The target was a coiled-coil protein from Legionella, possibly a single domain of a longer chain. Its site was a mostly helical surface where leucine, isoleucine and aromatic side chains lay among charged ones, and the binder was a nanobody (VHH).

Target sequence: MKSRQERHDFFSAAIKTTSESVIDKKVQLISNAINRTQYEINTIQENIDKSEIGIKLLQLFDQIQVDEHALKLAIEEKKEGLQALAQELINMHKKEYKILEEKLTRLDQQLNESKQLLSELNQQLKELLQSSVSIKPL

Starting nanobody: QVQLQESGGGLVQPGGSLRLSCAASGFTSDNYLLSWVRQAPGEGREWVSLIIVATGKAYYADSVKGRFTIARDNVKNTLYLLMDSLKSDDTAVYYCARADRETWKISWGQGTQVTVSS

Co-folded model of the target and the binder:
Amino acid sequence: MKSRQERHDFFSAAIKTTSESVIDKKVQLISNAINRTQYEINTIQENIDKSEIGIKLLQLFDQIQVDEHALKLAIEEKKEGLQALAQELINMHKKEYKILEEKLTRLDQQLNESKQLLSELNQQLKELLQSSVSIKPL
Amino acid sequence: QVQLQESGGGLVQPGGSLRLSCAASGFTSDNYLLSWVRQAPGEGREWVSLIIVATGKAYYADSVKGRFTIARDNVKNTLYLLMDSLKSDDTAVYYCARADRETWKISWGQGTQVTVSS
Repeated sequence: MKSRQERHDFFSAAIKTTSESVIDKKVQLISNAINRTQYEINTIQENIDKSEIGIKLLQLFDQIQVDEHALKLAIEEKKEGLQALAQELINMHKKEYKILEEKLTRLDQQLNESKQLLSELNQQLKELLQSSVSIKPL
Repeated sequence: QVQLQESGGGLVQPGGSLRLSCAASGFTSDNYLLSWVRQAPGEGREWVSLIIVATGKAYYADSVKGRFTIARDNVKNTLYLLMDSLKSDDTAVYYCARADRETWKISWGQGTQVTVSS
């Protein structure tokens, strides 16, 4: 049967080990969150860069110019079927433009939110590491 | 109706810098996009940079990211392209473009030549 001193030493060691494990676990959790957040930032930025949304927006403006010209010609020639078709194409390309512009806006917003989260996580890690310097078992 | 005029092109050595300007007139709306596009000899037009005026957000092609900066002076109604660390592959005619979201029309400037050669 363990003596009173051995039971006390066991509790003391268990408390110290548990405290170190909790701090190490918090550091690891924050570090993992930082890594995931940085990966998300890189992924969003790559999607913006490689999607070529800027080019597509300009190409849609060019296409709308073509459609407006076709509408003008159809009006001058009194071709009502072509007028309706050209107007439908104009409306469709304008809608496509708005969808792409909204997609770009959402990506930028997500990027900014992830960057803000990364800043907060880095501050939490800094504070945790500063406070944990004074916690050393013996 | 909208008139665009580029300036600031020229001959520069590799690693050098240039600032392109695009003066605009004939509009008061802020509902538009501003862009720089370039065309090298014998090639198609290549998108370089874009700014959405309503949000102030700027975007860049991978080939120029980190080297080029698009900027707008709202008071002077002038678009700039700051080009640093220029390479021979940047040799092209540079055009500014304005896409008006109220009229859905795009206007192009006349272009300015940039030549990067040792």

All structures and binding effects here were inferred by computation, not observed. Numbering ran sequentially along each chain, without an antibody scheme. Each variant was made from the incumbent, the best design so far, and compared with it.

With L33->F in CDR1 and D100->S in CDR3, the binder was expected to bind less tightly. Its L33 had rested against target L57 and Y97, while D100 only grazed target F61. The variant could not be placed reliably on the target. A ring at 33 may have been too bulky, but neither mutation was tested alone.

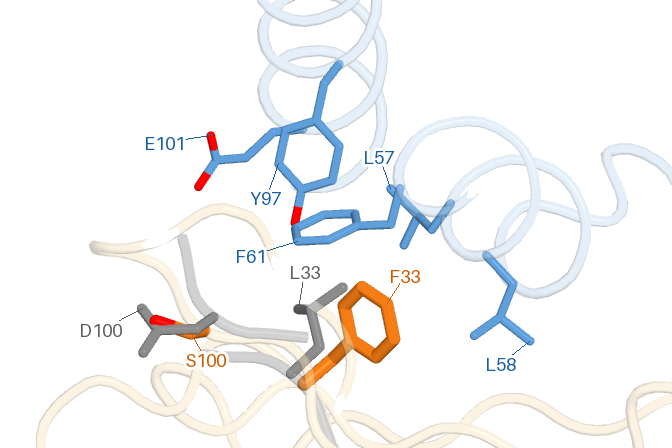
L33->F and D100->S near target L57, F61 and Y97, with old side chains gray, new ones orange and target residues blue. In every panel, a dashed line is a polar contact in that particular model; the text goes by what most predictions agree on, which may be fewer bonds.

W104->Q in CDR3 read as a predicted downgrade to binding. The tryptophan had lain against target F61, I64, K94 and Y97, with a backbone hydrogen bond to target Q65. No dependable complex emerged with glutamine, which probably could not replace so broad a nonpolar surface.

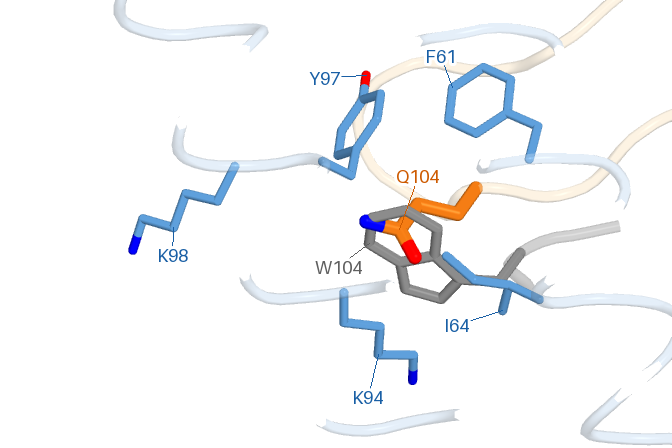
W104->Q among target F61, I64, K94 and Y97.

The computed binding call for D100->L was a loss. The aspartate had made only glancing contact with target F61, and the variant's placement was uncertain, so the contacts did not explain the result.

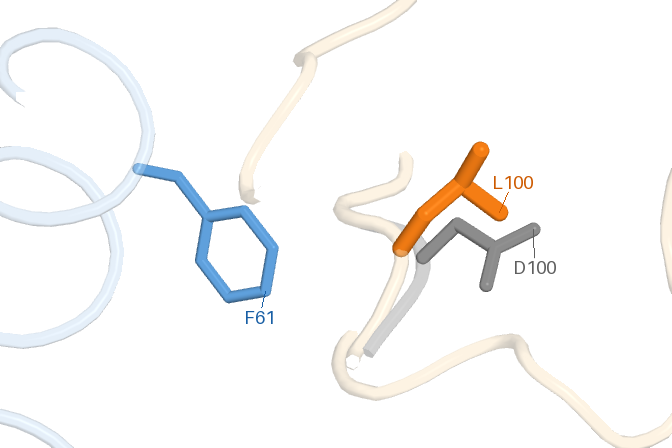
D100->L beside target F61, with the variant laid onto the earlier design's pose.

With S35->T in CDR1 and I52->V in CDR2, weaker binding was expected. Binder S35 had sat against target L58, and I52 had just reached target L104. The new complex was too uncertain to read. Crowding from the methyl added at 35 and a gap from the one removed at 52 were both possible causes.

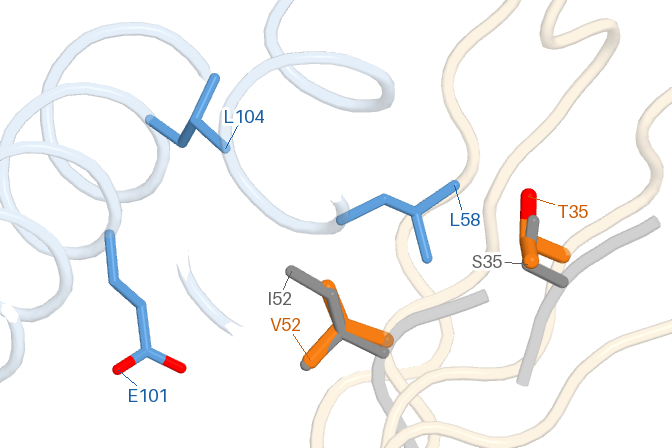
S35->T and I52->V with target L58, E101 and L104.

K105->N in CDR3 counted as neutral for predicted binding. Both side chains merely brushed target F61 and Q65, suggesting that the lysine's charge contributed little. The starting design remained the incumbent.

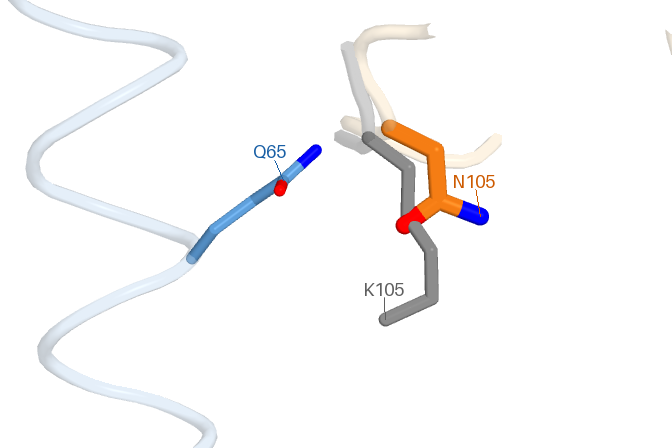
K105->N beside target Q65.

For W104->Y, the binding prediction was a loss. Tyrosine kept an aromatic ring where tryptophan had met target F61, I64, K94 and Y97, yet gave no trustworthy pose. Taken with the glutamine result, this suggested that the size and shape of the indole mattered.

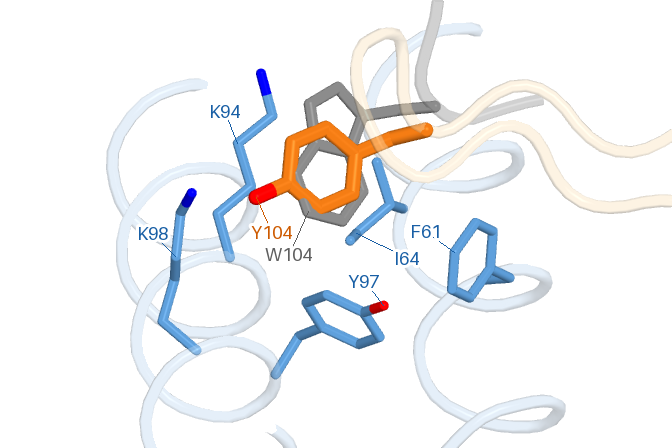
W104->Y among target F61, I64, K94 and Y97.

With K57->R in CDR2 and D100->N, the binder was expected to hold just as tightly. Its K57 had skimmed target D108 and N112, whereas arginine settled against D108 in a salt bridge. Binder position 100 still only grazed target F61. The ion pair brought no evident net benefit, perhaps because burying charges costs hydration, and neither mutation was kept.

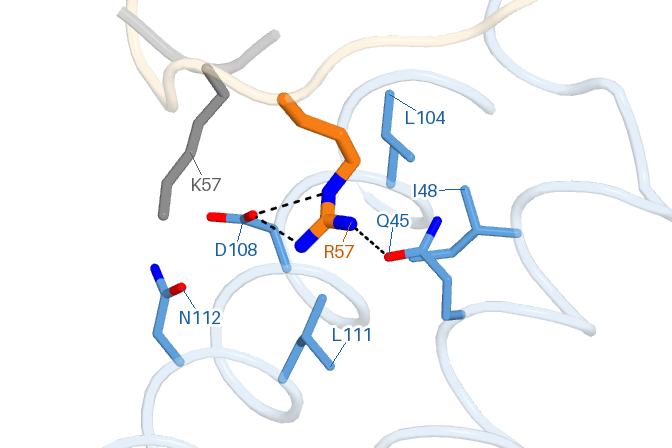
K57->R near target I48, L104, D108 and N112.

W104->Y with K105->N amounted to a downgrade in modelled binding. No reliable pose showed what replaced the tryptophan's contacts around target F61 and Y97. Since K105->N alone had been neutral and W104->Y alone unfavorable, the missing indole was the likely cause.

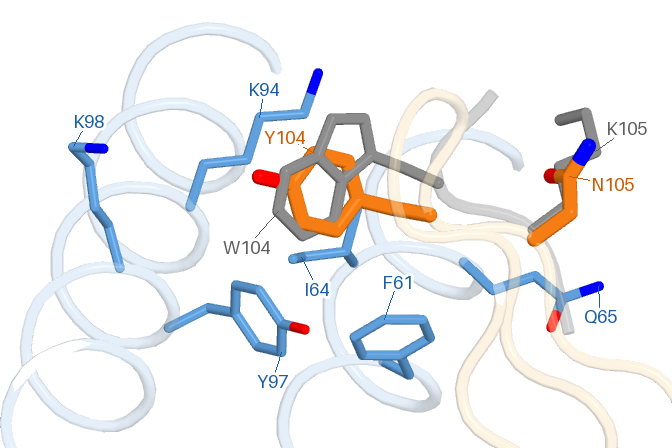
W104->Y and K105->N with target F61, I64, Q65 and Y97.

The computed call for Y59->F in CDR2 with I106->T in CDR3 was a loss of binding. Binder Y59 had touched target I48, L104 and D108, hydrogen bonding to the last, while I106 had leaned on target L58, F61 and Q65. One mutation removed a hydroxyl and the other shrank a nonpolar side chain. Either could have mattered, and the variant's uncertain placement did not distinguish them.

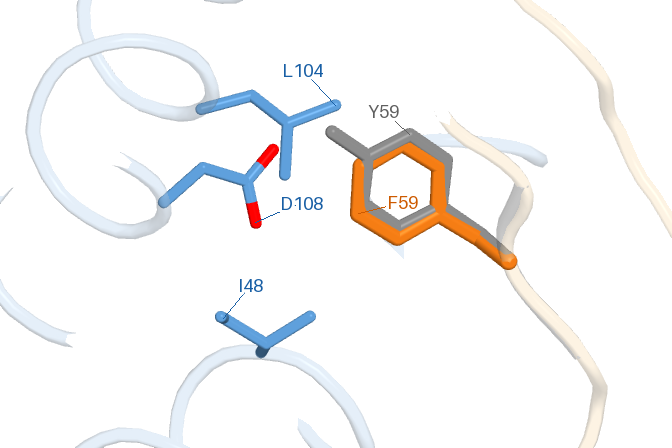
Y59->F near target I48, L104 and D108, with the variant laid onto the earlier design's pose.

With K105->E and I106->R, a looser hold was predicted. The pair reversed a charge at the binder's rim and put a long cation where isoleucine had met target L58, F61 and Q65. Without a credible complex, the contacts could not assign the effect to either mutation.

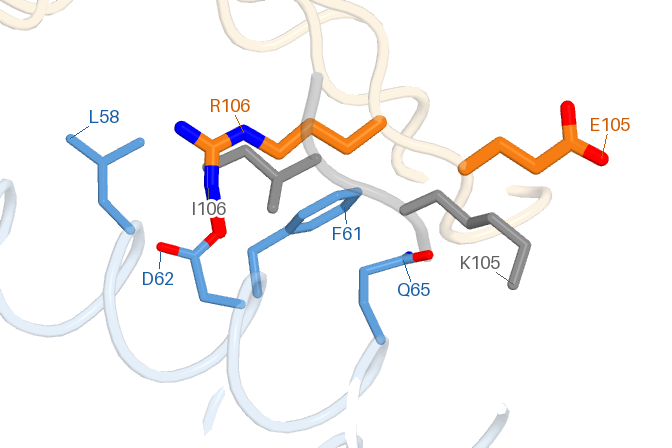
I106->R and K105->E near target L58, F61, D62 and Q65.

I106->M came out as a neutral mutation for predicted binding. Methionine preserved the packing against target L58 and F61 and made a backbone hydrogen bond to target Q65, while binder R101 added packing against target E101. One nonpolar side chain apparently stood in for another. The starting design was still the incumbent.

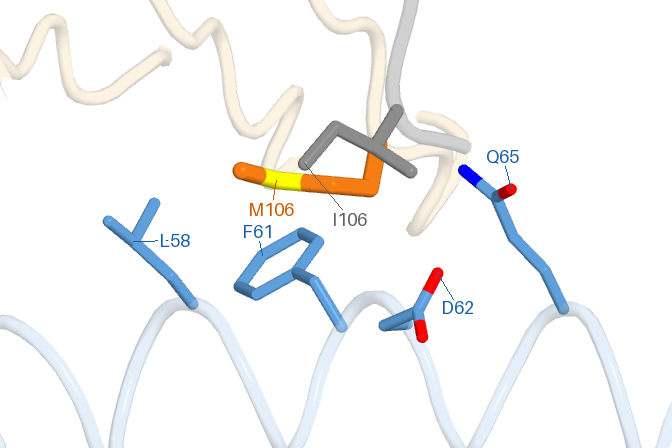
I106->M near target L58, F61, D62 and Q65.

The modelled binding call for A99->G in CDR3 was a gain. Alanine had pressed against target F61, which glycine scarcely reached, but binder I52 and R101 both picked up packing against target E101. Removing the methyl may have let the loops settle differently, trading a local contact for others farther away. This variant became the incumbent.

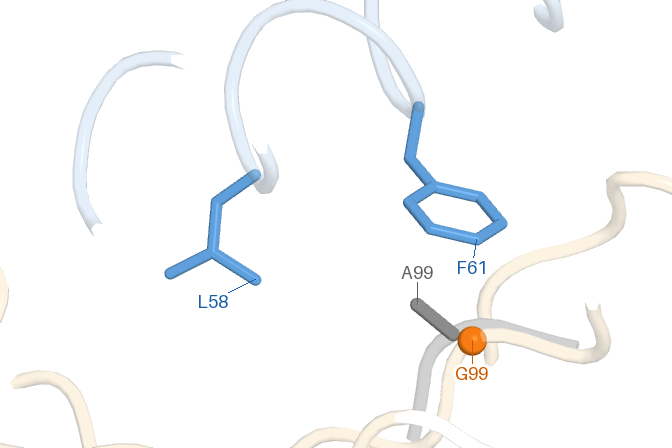
A99->G beside target L58 and F61.

With K57->L and G99->N, the binder was expected to bind more tightly. In the incumbent, K57 had rested on target D108; leucine instead met target I48 and L104, a plausible hydrophobic match. Asparagine restored packing against target F61, so position 99 evidently had room for a side chain. Binder T55 gained contact with target D108, and binder Y59 reached target E52 and hydrogen bonded to the backbone of target G54. Meanwhile binder S35, W47 and I52 lost their respective contacts with target L58, G54 and E101. The credit could not be divided, and both mutations were carried forward.

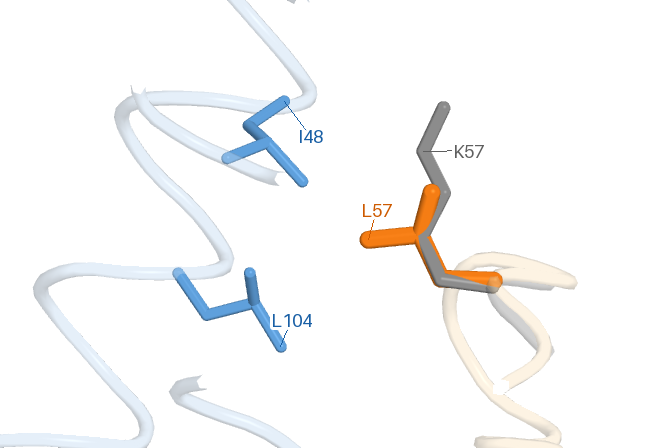
K57->L near target I48 and L104, with the old binder laid onto the new pose.

D100->Y registered as neutral for computed binding. Despite its size, tyrosine engaged target F61 as faintly as aspartate had, although binder R101 gained contact with target K98. Position 100 seemed to offer little access to the target, and the mutation was not kept.

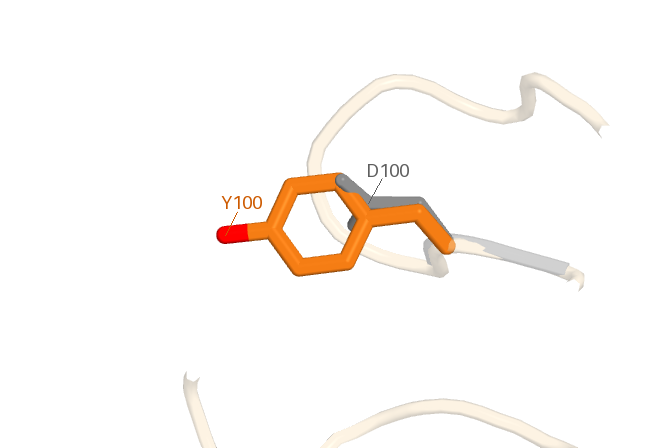
D100->Y, with no target residue close enough to be drawn.

The binding call for the nanobody's L57->F with I106->K was a predicted gain. Phenylalanine kept the contacts with target I48 and L104 and extended to target D108 and L111. Lysine gave up the isoleucine's packing against target F61 and Q65 for a salt bridge with target D62. Elsewhere, binder L50 met target I55, binder R101 met target K98, and binder Y59 hydrogen bonded to the backbone of target I48. Wider nonpolar coverage, the new ion pair or both may have helped, and the two mutations were retained.

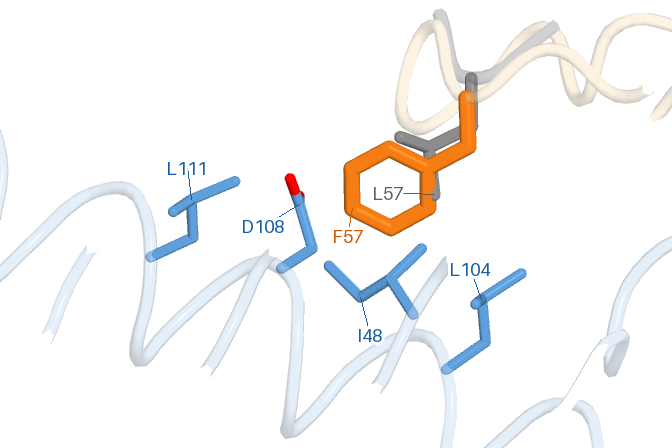
Binder L57->F among target I48, L104, D108 and L111.

That variant was the best overall, ranking far above the start in predicted binding and with a confidently modelled interface. Its net mutations were K57->F, A99->N and I106->K.

Final nanobody: QVQLQESGGGLVQPGGSLRLSCAASGFTSDNYLLSWVRQAPGEGREWVSLIIVATGFAYYADSVKGRFTIARDNVKNTLYLLMDSLKSDDTAVYYCARNDRETWKKSWGQGTQVTVSS

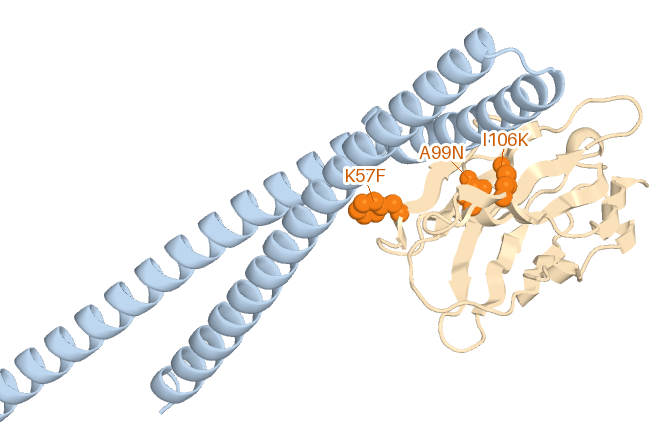
The whole final complex, with the target pale blue, the binder pale orange and side chains that differ from the start as orange spheres.

Overall, the predictions favored tryptophan at binder 104, covering target F61, I64, K94 and Y97. At binder 57 they favored designs with a large hydrophobic side chain facing target I48, L104 and L111. Binder 106 accepted isoleucine or methionine for packing, or lysine paired with target D62, though lysine was seen only alongside F57. At binder 99, glycine outranked alanine, and asparagine did well in combination. The binder's L33, W47 and L50 covered the target's G54 to L58 stretch, its Y59 supplied hydrogen bonds to the target backbone, and its R101 paired with target E101.

The predictions argued against glutamine or tyrosine at binder 104 and leucine at 100, and found nothing to gain from the other substitutions tried at 100 and 105. They also disfavored, though only as pairs, L33->F with D100->S, S35->T with I52->V, Y59->F with I106->T, and K105->E with I106->R. The preferred binder spread aromatic and aliphatic side chains over the target's nonpolar patches and met nearby acidic residues with positive charges.